# Antibody Fv variants against 6-carboxy-5,6,7,8-tetrahydropterin synthase

The target, bacterial 6-carboxy-5,6,7,8-tetrahydropterin synthase: MPWIVRVKRKFNAAHFLTDYHGKPEPLHGHTWTVEVFIKAEELDKGGMGVDFVEIDNFLKDILPDYTLLNDVFDFSPSAENVAKGLYKKVKEKYPNLVKVVVWETETCGAEYYE

The starting Fv: VH: QVQLQESGPGLVKPSETLSLTCTVSGFSVSMYTWHWVRQAPGKGLEWLGVIYSNGVTRYNTPFTSRLTISVDTSKNQFSLKLSSVTAADTAVYYCARVNWTAFAHWGQGTLVTVSS VL: EIVLTQSPDFQSVTPKEKVTITCRASQSVGSFLHWYQQKPDQSPKLLIKHASELASGIPSRFSGSGSGTDFTLTINSLEAEDAATYYCQQFTKSPATFGQGTKLEIK

Folding the sequences together gives this model.
């Protein structure tokens, strides 16, 4: 259990919060950064715990690029809720997922783990 | 589990307003995003519009002048009004919920016939 | 608006045979293409989500494949209860759109 493989990928999406201080916020777009952290308990003969190319291809396939996140998710798409939504989606394929980190900007983000 | 149930008059006269209500069970209507979809008899599915939890709406282009989607939080319902109806608006109307761009939850549908 | 074109419009099939239905999008939808089954007088039922992921409770004889613009729904070893109309759907861009439908009948 000593290894965690991480993969990071960016995507572009718009969102608005449905309740920010009692009011909705205006629509705006970001370049989001997603990091996934997957635990490896063993290494294969080549010394790899998890194939990060496979993980990256999966993220490329599922990340909602060029969308309005309010249409993707049924909840208000804060960085926290987006991290949770992505965690649940990635967990379906990678049971050893440790956490998902979502950056709404270069400096502001949230992470979700269970 | 969320449950969606459409209700309203099954018969509407031409030029009048079609009015339907979707009752939501299990979830607060004000916290989620809700959709209307319709299907004319023997035809395909047509997305009508969406209401977001902030009250913002988006309508499919052919309906922008005639369609209003609204929420009644006191009754935990959301509603559709379609004005100036014609026989072409005869359809089964569904309320629905989207998750990850898919319509995973549908009401059972209600047929509305536009006829004199 | 993203137009989804299904093929064929109609197919009459024998039980136990393999059935293939295609959906072509006018522009890329990535993997965000979904399939529905609808029987007469019923609501649409989500069958395949995200091109290839089986929805909960759907038999394994159903499968989906594709990405971008070209997608396929496959029924391996058709059963009589699979007689229905099948639709593809996207919502990567507003408006949400559906294919025109493919009706399957049992011979």
């Amino acid at each position: 259990m000593p290894w965690i493989v991480r993969v990071k990928r960016k995507f572009n999406a718009a969102h608005f919060l449905t309740d920010y201080h009692g009011k909705p916020e205006p629509l705006h777009g970001h370049t989001w950064t997603v990091e996934v952290f997957i635990k490896a308990e063993e290494l294969d003969k080549g010394g790899m715990g998890v194939d990060f190319v496979e993980i990256d291809n999966f993220l490329k396939d599922i990340l909602p690029d060029y969308t309005l996140l309010n249409d993707v998710f049924d909840f208000s798409p804060s960085a926290e809720n987006v991290a949770k939504g992505l965690y649940k989606k990635v967990k379906e394929k990678y049971p050893n997922l440790v956490k998902v980190v979502v950056w709404e900007t270069e400096t502001c983000g949230a992470e979700y783990y269970e | 589990q969320v449950q969606l149930q459409e209700s309203g008059p099954g018969l509407v006269k031409p030029s009048e307003t079609l009015s339907l209500t979707c009752t939501v069970s299990g979830f607060s209507v004000s916290m989620y995003t809700w959709h209307w979809v319709r299907q004319a008899p023997g035809k395909g599915l047509e997305w009508l519009g969406v209401i977001y939890s902030n009250g913002v709406t988006r309508y499919n282009t052919p309906f922008t002048s005639r369609l209003t989607i609204s929420v009644d939080t006191s009754k935990n319902q959301f509603s559709l009004k379609l004005s100036s109806v014609t026989a072409a608006d005869t359809a089964v109307y569904y309320c629905a919920r989207v998750n990850w761009t898919a319509f995973a939850h549908w009401g059972q549908g209600t047929l509305v016939t536009v006829s004199s | 608006e993203i137009v989804l074109t299904q093929s064929p419009d109609f197919q009459s099939v024998t039980p136990k045979e393999k059935v293939t239905i295609t959906c072509r999008a006018s522009q890329s939808v990535g993997s965000f293409l979904h399939w529905y089954q609808q029987k007469p007088d019923q609501s649409p039922k989500l069958l395949i989500k995200h091109a290839s992921e089986l929805a909960s409770g759907i038999p394994s004889r159903f499968s989906g494949s594709g990405s971008g613009t070209d997608f396929t729904l496959t029924i391996n070893s058709l059963e009589a209860e699979d007689a229905a109309t099948y639709y593809c759907q996207q919502f990567t861009k507003s408006p949400a759109t559906f294919g025109q439908g493919t009706k399957l009948e049992i011979k």

The site centred on the target stretch from N70 to F75, where a helix runs into a loop and the acidic D71 and D74 flank the hydrophobic V72 and F73. CDR-H2 also reached target loop residues F16, T18 and P24, CDR-H3 met the helix bearing L86 and K89, and VL lay against D61, P64, Y66 and K89.

Binder residues carry a VH or VL prefix and are numbered sequentially along each chain; unprefixed residues belong to the target. All structures and outcomes here were computed, and none was measured at the bench. Each design was compared with the template, the best design up to that point, beginning with the starting Fv.

## 1. VH R58G

VH R58, in CDR-H2, formed a salt bridge with D71. With glycine in its place, predicted binding was weaker, and the Fv could not be placed reliably on the target. Glycine has neither the reach nor the charge to pair with a carboxylate, so the missing bridge was the likely cause.

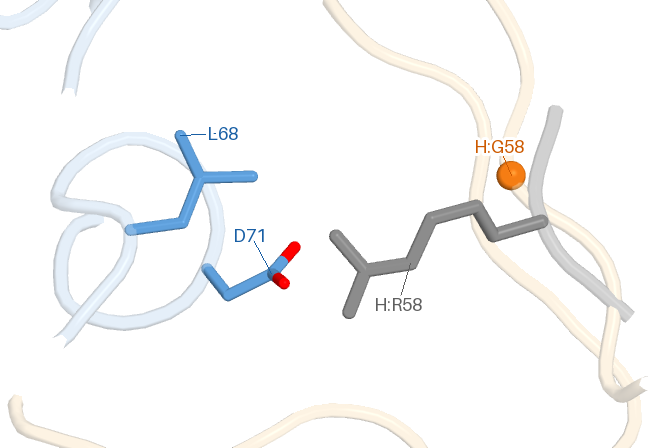
VH R58G near L68 and D71, with the old side chain in gray, the new residue in orange and target residues in blue. Throughout, dashed lines are the polar contacts of just the one model drawn; the description keeps to bonds found in a majority of the models.

## 2. VH Y32F/R58Q

VH Y32, in CDR-H1, rested against D74, while VH R58 paired with D71. Mutating them to phenylalanine and glutamine sent computed binding down sharply. No dependable complex emerged. Losing a charged partner for D71 seemed more serious than losing the tyrosine hydroxyl, but this design could not separate the two.

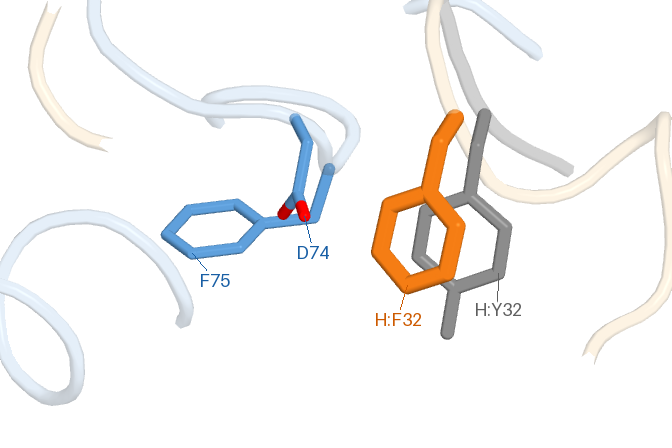
VH Y32F beside D74 and F75, with the variant laid onto the template's pose.

## 3. VH Y32W/R58L

The same neighbours of D74 and D71 became tryptophan and leucine, respectively. Predicted affinity was far lower, and the binding mode was uncertain. Leucine offers an aspartate no polar partner, and the larger indole may have added crowding, though neither effect was isolated.

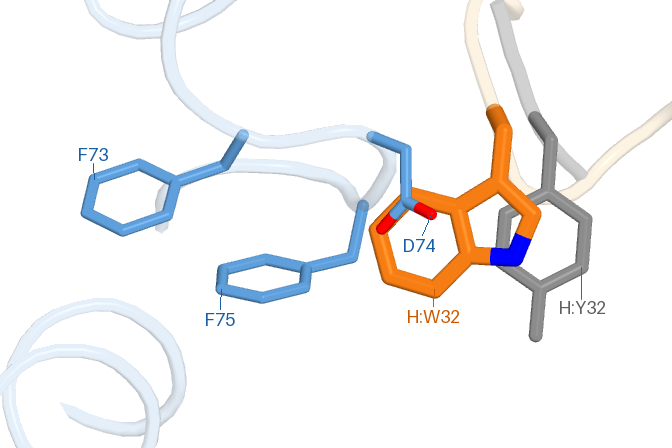
VH Y32W overlaid on the template's pose, with F73, D74 and F75.

## 4. VH Y52R

In CDR-H2, VH Y52 lay against F16 and N70 and hydrogen-bonded to D71. Arginine here was predicted to be severely damaging, and gave no trustworthy pose. Although a cation near D71 might look attractive, this spot probably needed the combination that tyrosine supplies: a flat ring for packing and a hydroxyl held at a fixed distance.

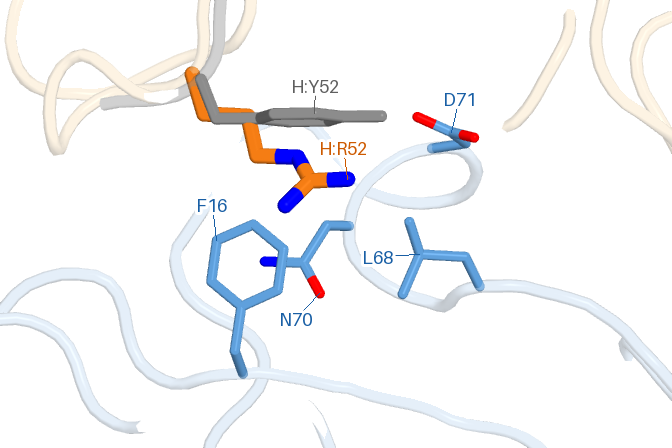
VH Y52R overlaid on the template's pose, among F16, L68, N70 and D71.

## 5. VH T101K

VH T101, in CDR-H3, sat against V72. Computed binding went down when it became lysine, and the arrangement of the complex was left in doubt. A long, charged chain was presumably a poor substitute for a compact, branched one next to a hydrophobic valine.

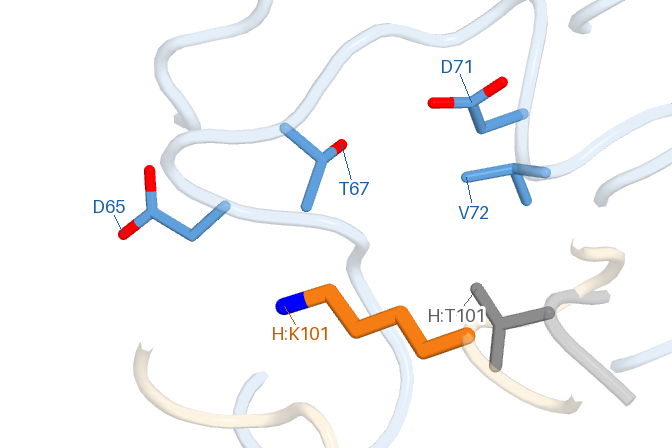
VH T101K with D65, T67, D71 and V72.

## 6. VH V98P

VH V98, also in CDR-H3, only grazed D71, V72 and D74. Proline lowered predicted affinity, with no reliable placement of the Fv. Such light contacts did not explain the loss. Proline removes a backbone NH and restricts the chain, so it may have distorted the loop that presented the neighbouring interface residues.

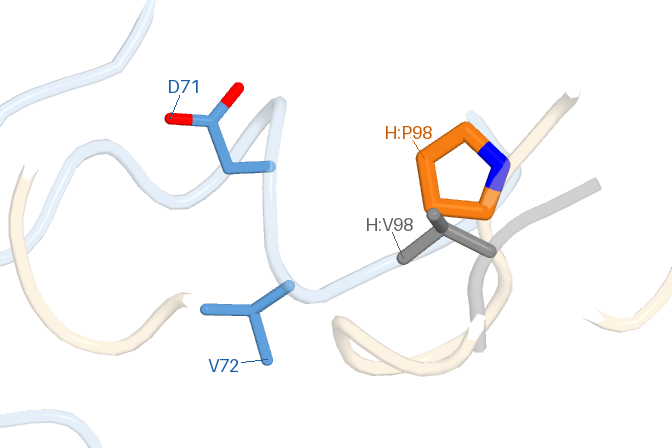
VH V98P next to D71 and V72.

## 7. VL S31H

VL S31, in CDR-L1, made a hydrogen bond to the backbone of D61. Histidine was predicted to be tolerated, with no real gain, and was not kept. The imidazole merely brushed D61 and the hydrogen bond disappeared, suggesting that this bond contributed little.

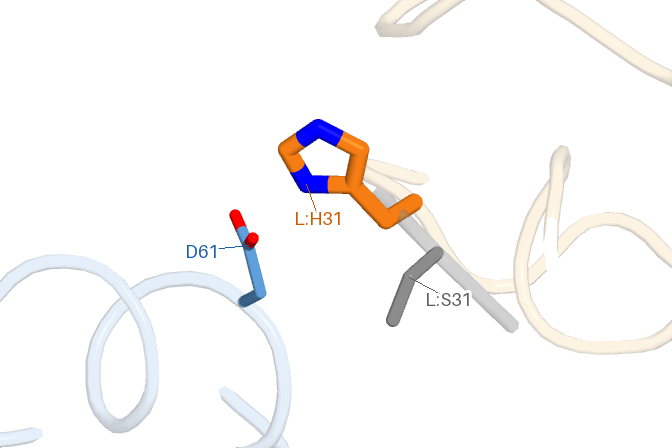
VL S31H beside D61.

## 8. VL F32V

The ring of VL F32, in CDR-L1, leaned on P64. Shrinking it to valine left predicted binding about the same, and the template stood. Valine made no consistent target contact. Elsewhere, VH Y32 gained packing against F75 while VH W100 lost it against V72. Either the P64 contact was dispensable or these shifts offset its loss.

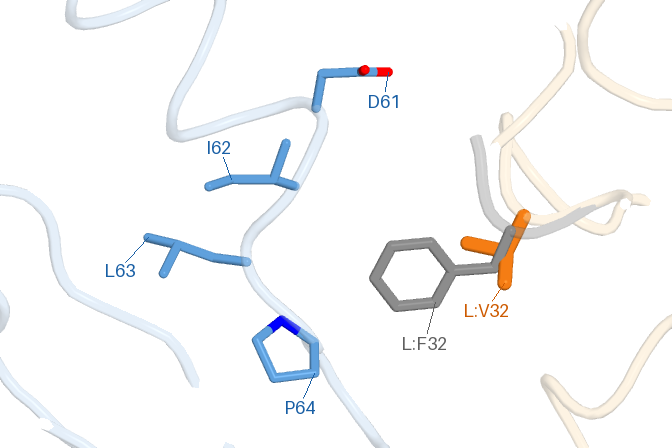
VL F32V facing D61, I62, L63 and P64.

## 9. VH R97M

VH R97, at the base of CDR-H3, both packed against D74 and formed a salt bridge with it. Predicted binding was weaker with methionine, and no convincing pose was found. Methionine keeps much of arginine's length but none of its charge, which pointed to the ion pair as the useful part.

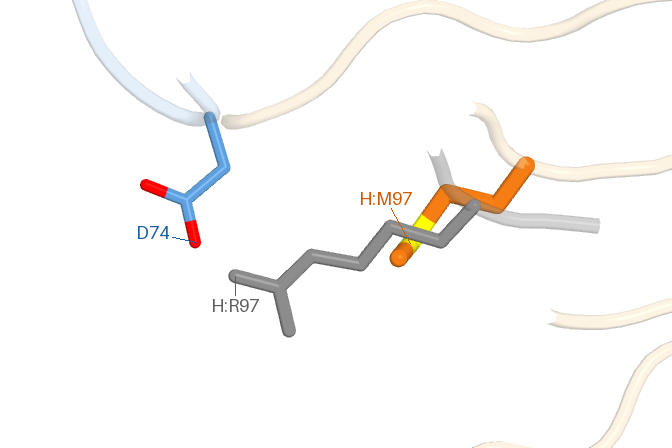
VH R97M beside D74.

## 10. VL S31K

VL S31, the hydrogen-bond partner of the D61 backbone, was changed to lysine. Predicted affinity was higher, and this design became the template. Lysine packed against D61 in place of the hydrogen bond, while VH W100 lost its packing against V72. The flexible chain may have settled along D61 as histidine had not. Its positive charge may also have suited the acidic residue, although no salt bridge was seen.

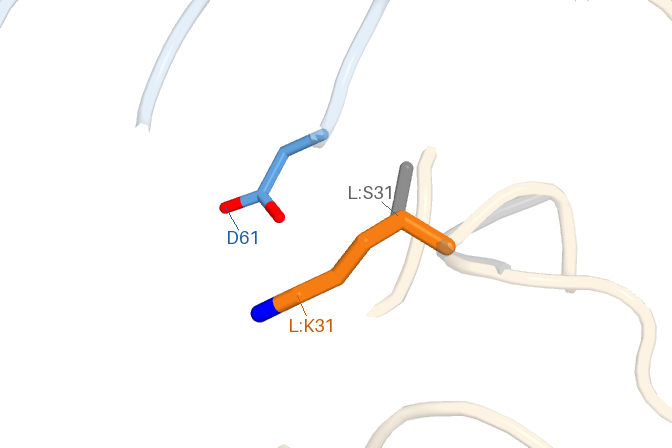
VL S31K beside D61.

## 11. VH W100F

In the new template, VH W100 of CDR-H3 nestled against F73, L86 and K89 and shared a backbone hydrogen bond with V72. Computed binding went up with phenylalanine, and the mutation was carried forward. VH F100 preserved those interactions and added packing against G85, though VH R97 stopped packing against D74. The smaller ring probably sat closer to the target helix, where glycine's lack of a side chain leaves room.

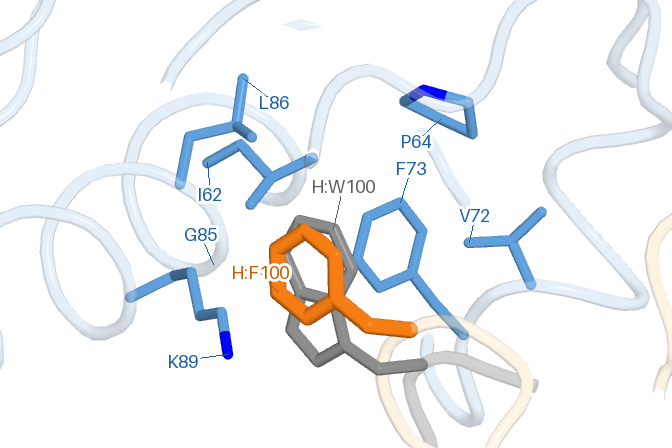
VH W100F among I62, P64, V72, F73, G85, L86 and K89.

## 12. VH T33R

VH T33, in CDR-H1, lay against D74, and their backbones were hydrogen-bonded. Arginine made predicted binding much weaker, and the complex could not be modelled with confidence. A backbone bond demands a close approach, so the bulky side chain likely had no room, whatever its attraction to nearby aspartates.

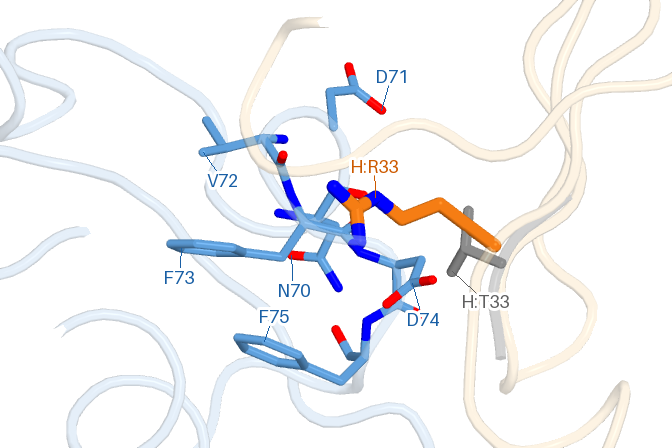
VH T33R overlaid on the template's pose, along the target stretch N70 to F75.

## 13. VH V56T

VH V56, in CDR-H2, had no persistent contact with the target. Predicted affinity was essentially unchanged by threonine, which was not adopted. The new residue also stayed clear of the target, so exchanging a methyl for a hydroxyl apparently had little to act on.

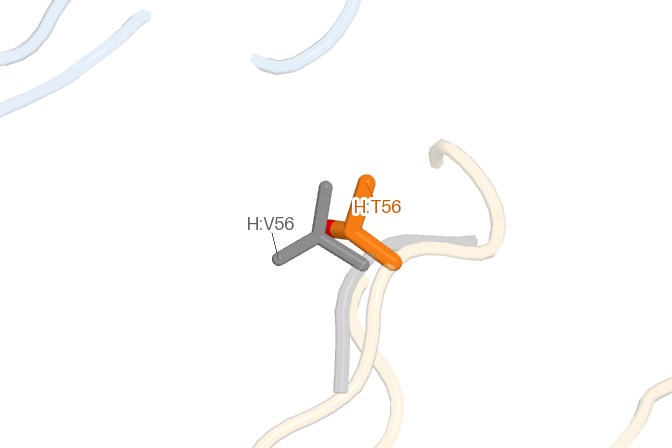
VH V56T, with no target residue close enough to be drawn.

## 14. VH N99D

VH N99, in CDR-H3, made only glancing contact with V72 and F73. With aspartate, computed binding held level and the template stayed as it was. VH D99 skimmed V72, and VH F100 no longer packed against G85. The added charge found no target partner, consistent with a peripheral side chain.

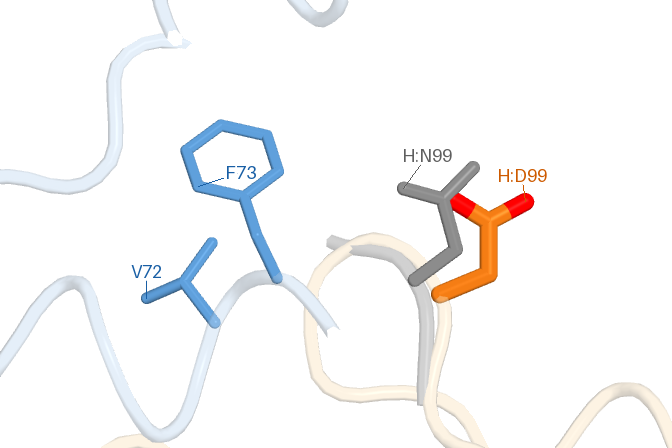
VH N99D near V72 and F73.

## 15. VH N54G/N99D

VH N54, in CDR-H2, rested on T18 and P24. It became glycine, while VH N99, at the fringe of V72 and F73, again became aspartate. The pair was predicted to be advantageous, and both mutations entered the template.

VH G54 only brushed T18, as VH D99 did V72. The gains lay elsewhere: VH V56 now packed against F16, VH R97 against D74 and VH F100 against V72, though no longer against G85. Since VH N99D alone had been neutral, the improvement appeared to need VH N54G, by itself or together with the aspartate. A smaller, more flexible residue may have let CDR-H2 settle closer.

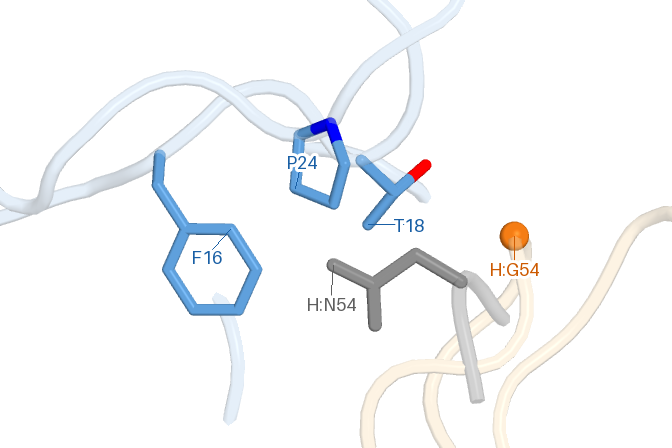
VH N54G with F16, T18 and P24.

## 16. VH R58Q

VH R58 still formed its salt bridge with D71, and here glutamine was the only mutation. Predicted affinity fell steeply, leaving no credible pose. A neutral amide apparently could not stand in for the charged guanidinium. This matched the losses in every design lacking this arginine, and suggested that VH R58Q alone could have accounted for design 2.

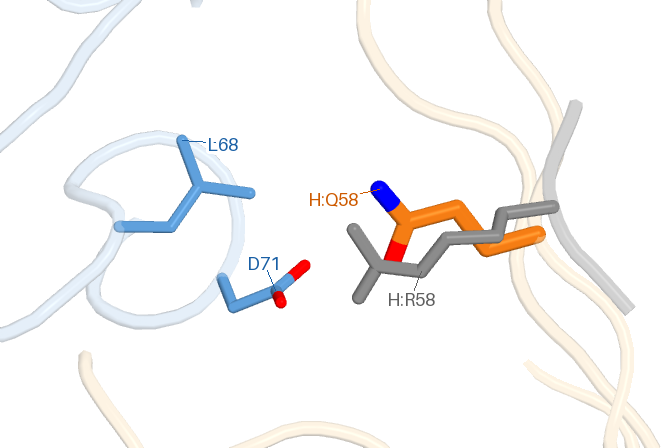
VH R58Q overlaid on the template's pose, near L68 and D71.

## 17. VH Y32R

VH Y32, whose ring lay against D74, was mutated to arginine. Predicted binding was neither stronger nor weaker, so tyrosine stayed. VH R32 kept the packing and added a salt bridge with D74. That aspartate was already paired with VH R97 in the template, so another cation may have gained little beyond the cost of shedding its water.

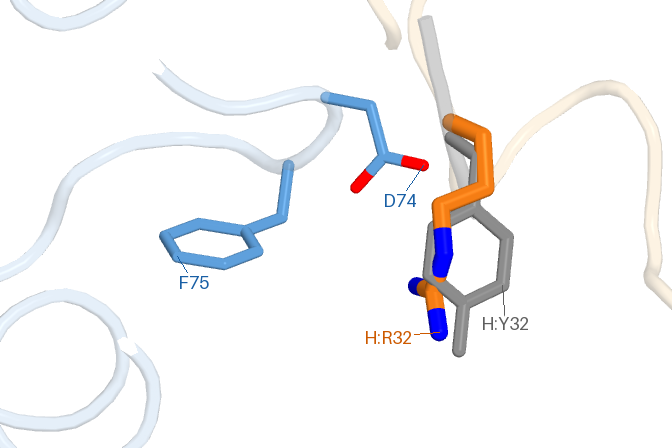
VH Y32R beside D74 and F75.

## The best design and what the target favours

Design 15 ranked best, carrying VH N54G/N99D/W100F and VL S31K. Its predicted binding was far stronger than that of the starting Fv, although its interface was modelled with only moderate confidence.

Its sequence: VH: QVQLQESGPGLVKPSETLSLTCTVSGFSVSMYTWHWVRQAPGKGLEWLGVIYSGGVTRYNTPFTSRLTISVDTSKNQFSLKLSSVTAADTAVYYCARVDFTAFAHWGQGTLVTVSS VL: EIVLTQSPDFQSVTPKEKVTITCRASQSVGKFLHWYQQKPDQSPKLLIKHASELASGIPSRFSGSGSGTDFTLTINSLEAEDAATYYCQQFTKSPATFGQGTKLEIK

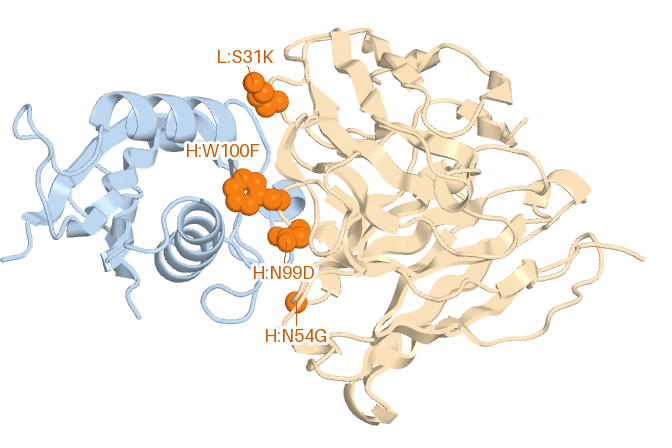
The whole final complex, with the target in pale blue, the binder in pale orange and side chains that differ from the start as orange spheres.

The predictions favour a binder built around D71, V72, F73 and D74. Arginines at VH 58 and VH 97 pair with D71 and D74, and tyrosine at VH 52 joins packing against F16 and N70 to a hydrogen bond with D71. Compact threonines suit VH 33 and VH 101, where binder and target backbones meet. At VH 100, phenylalanine is preferred to tryptophan against F73, L86 and K89. Around this core, the predictions favour lysine at VL 31 beside D61 and glycine at VH 54, the latter tested only with aspartate at VH 99.

They argue against neutralizing either arginine, putting proline at VH 98, or placing long cations at VH 33, 52 or 101 simply because aspartates are near. The single mutations tried at VH 32, VH 56, VH 99 and VL 32 left predicted binding about level, so these positions appear to offer more freedom.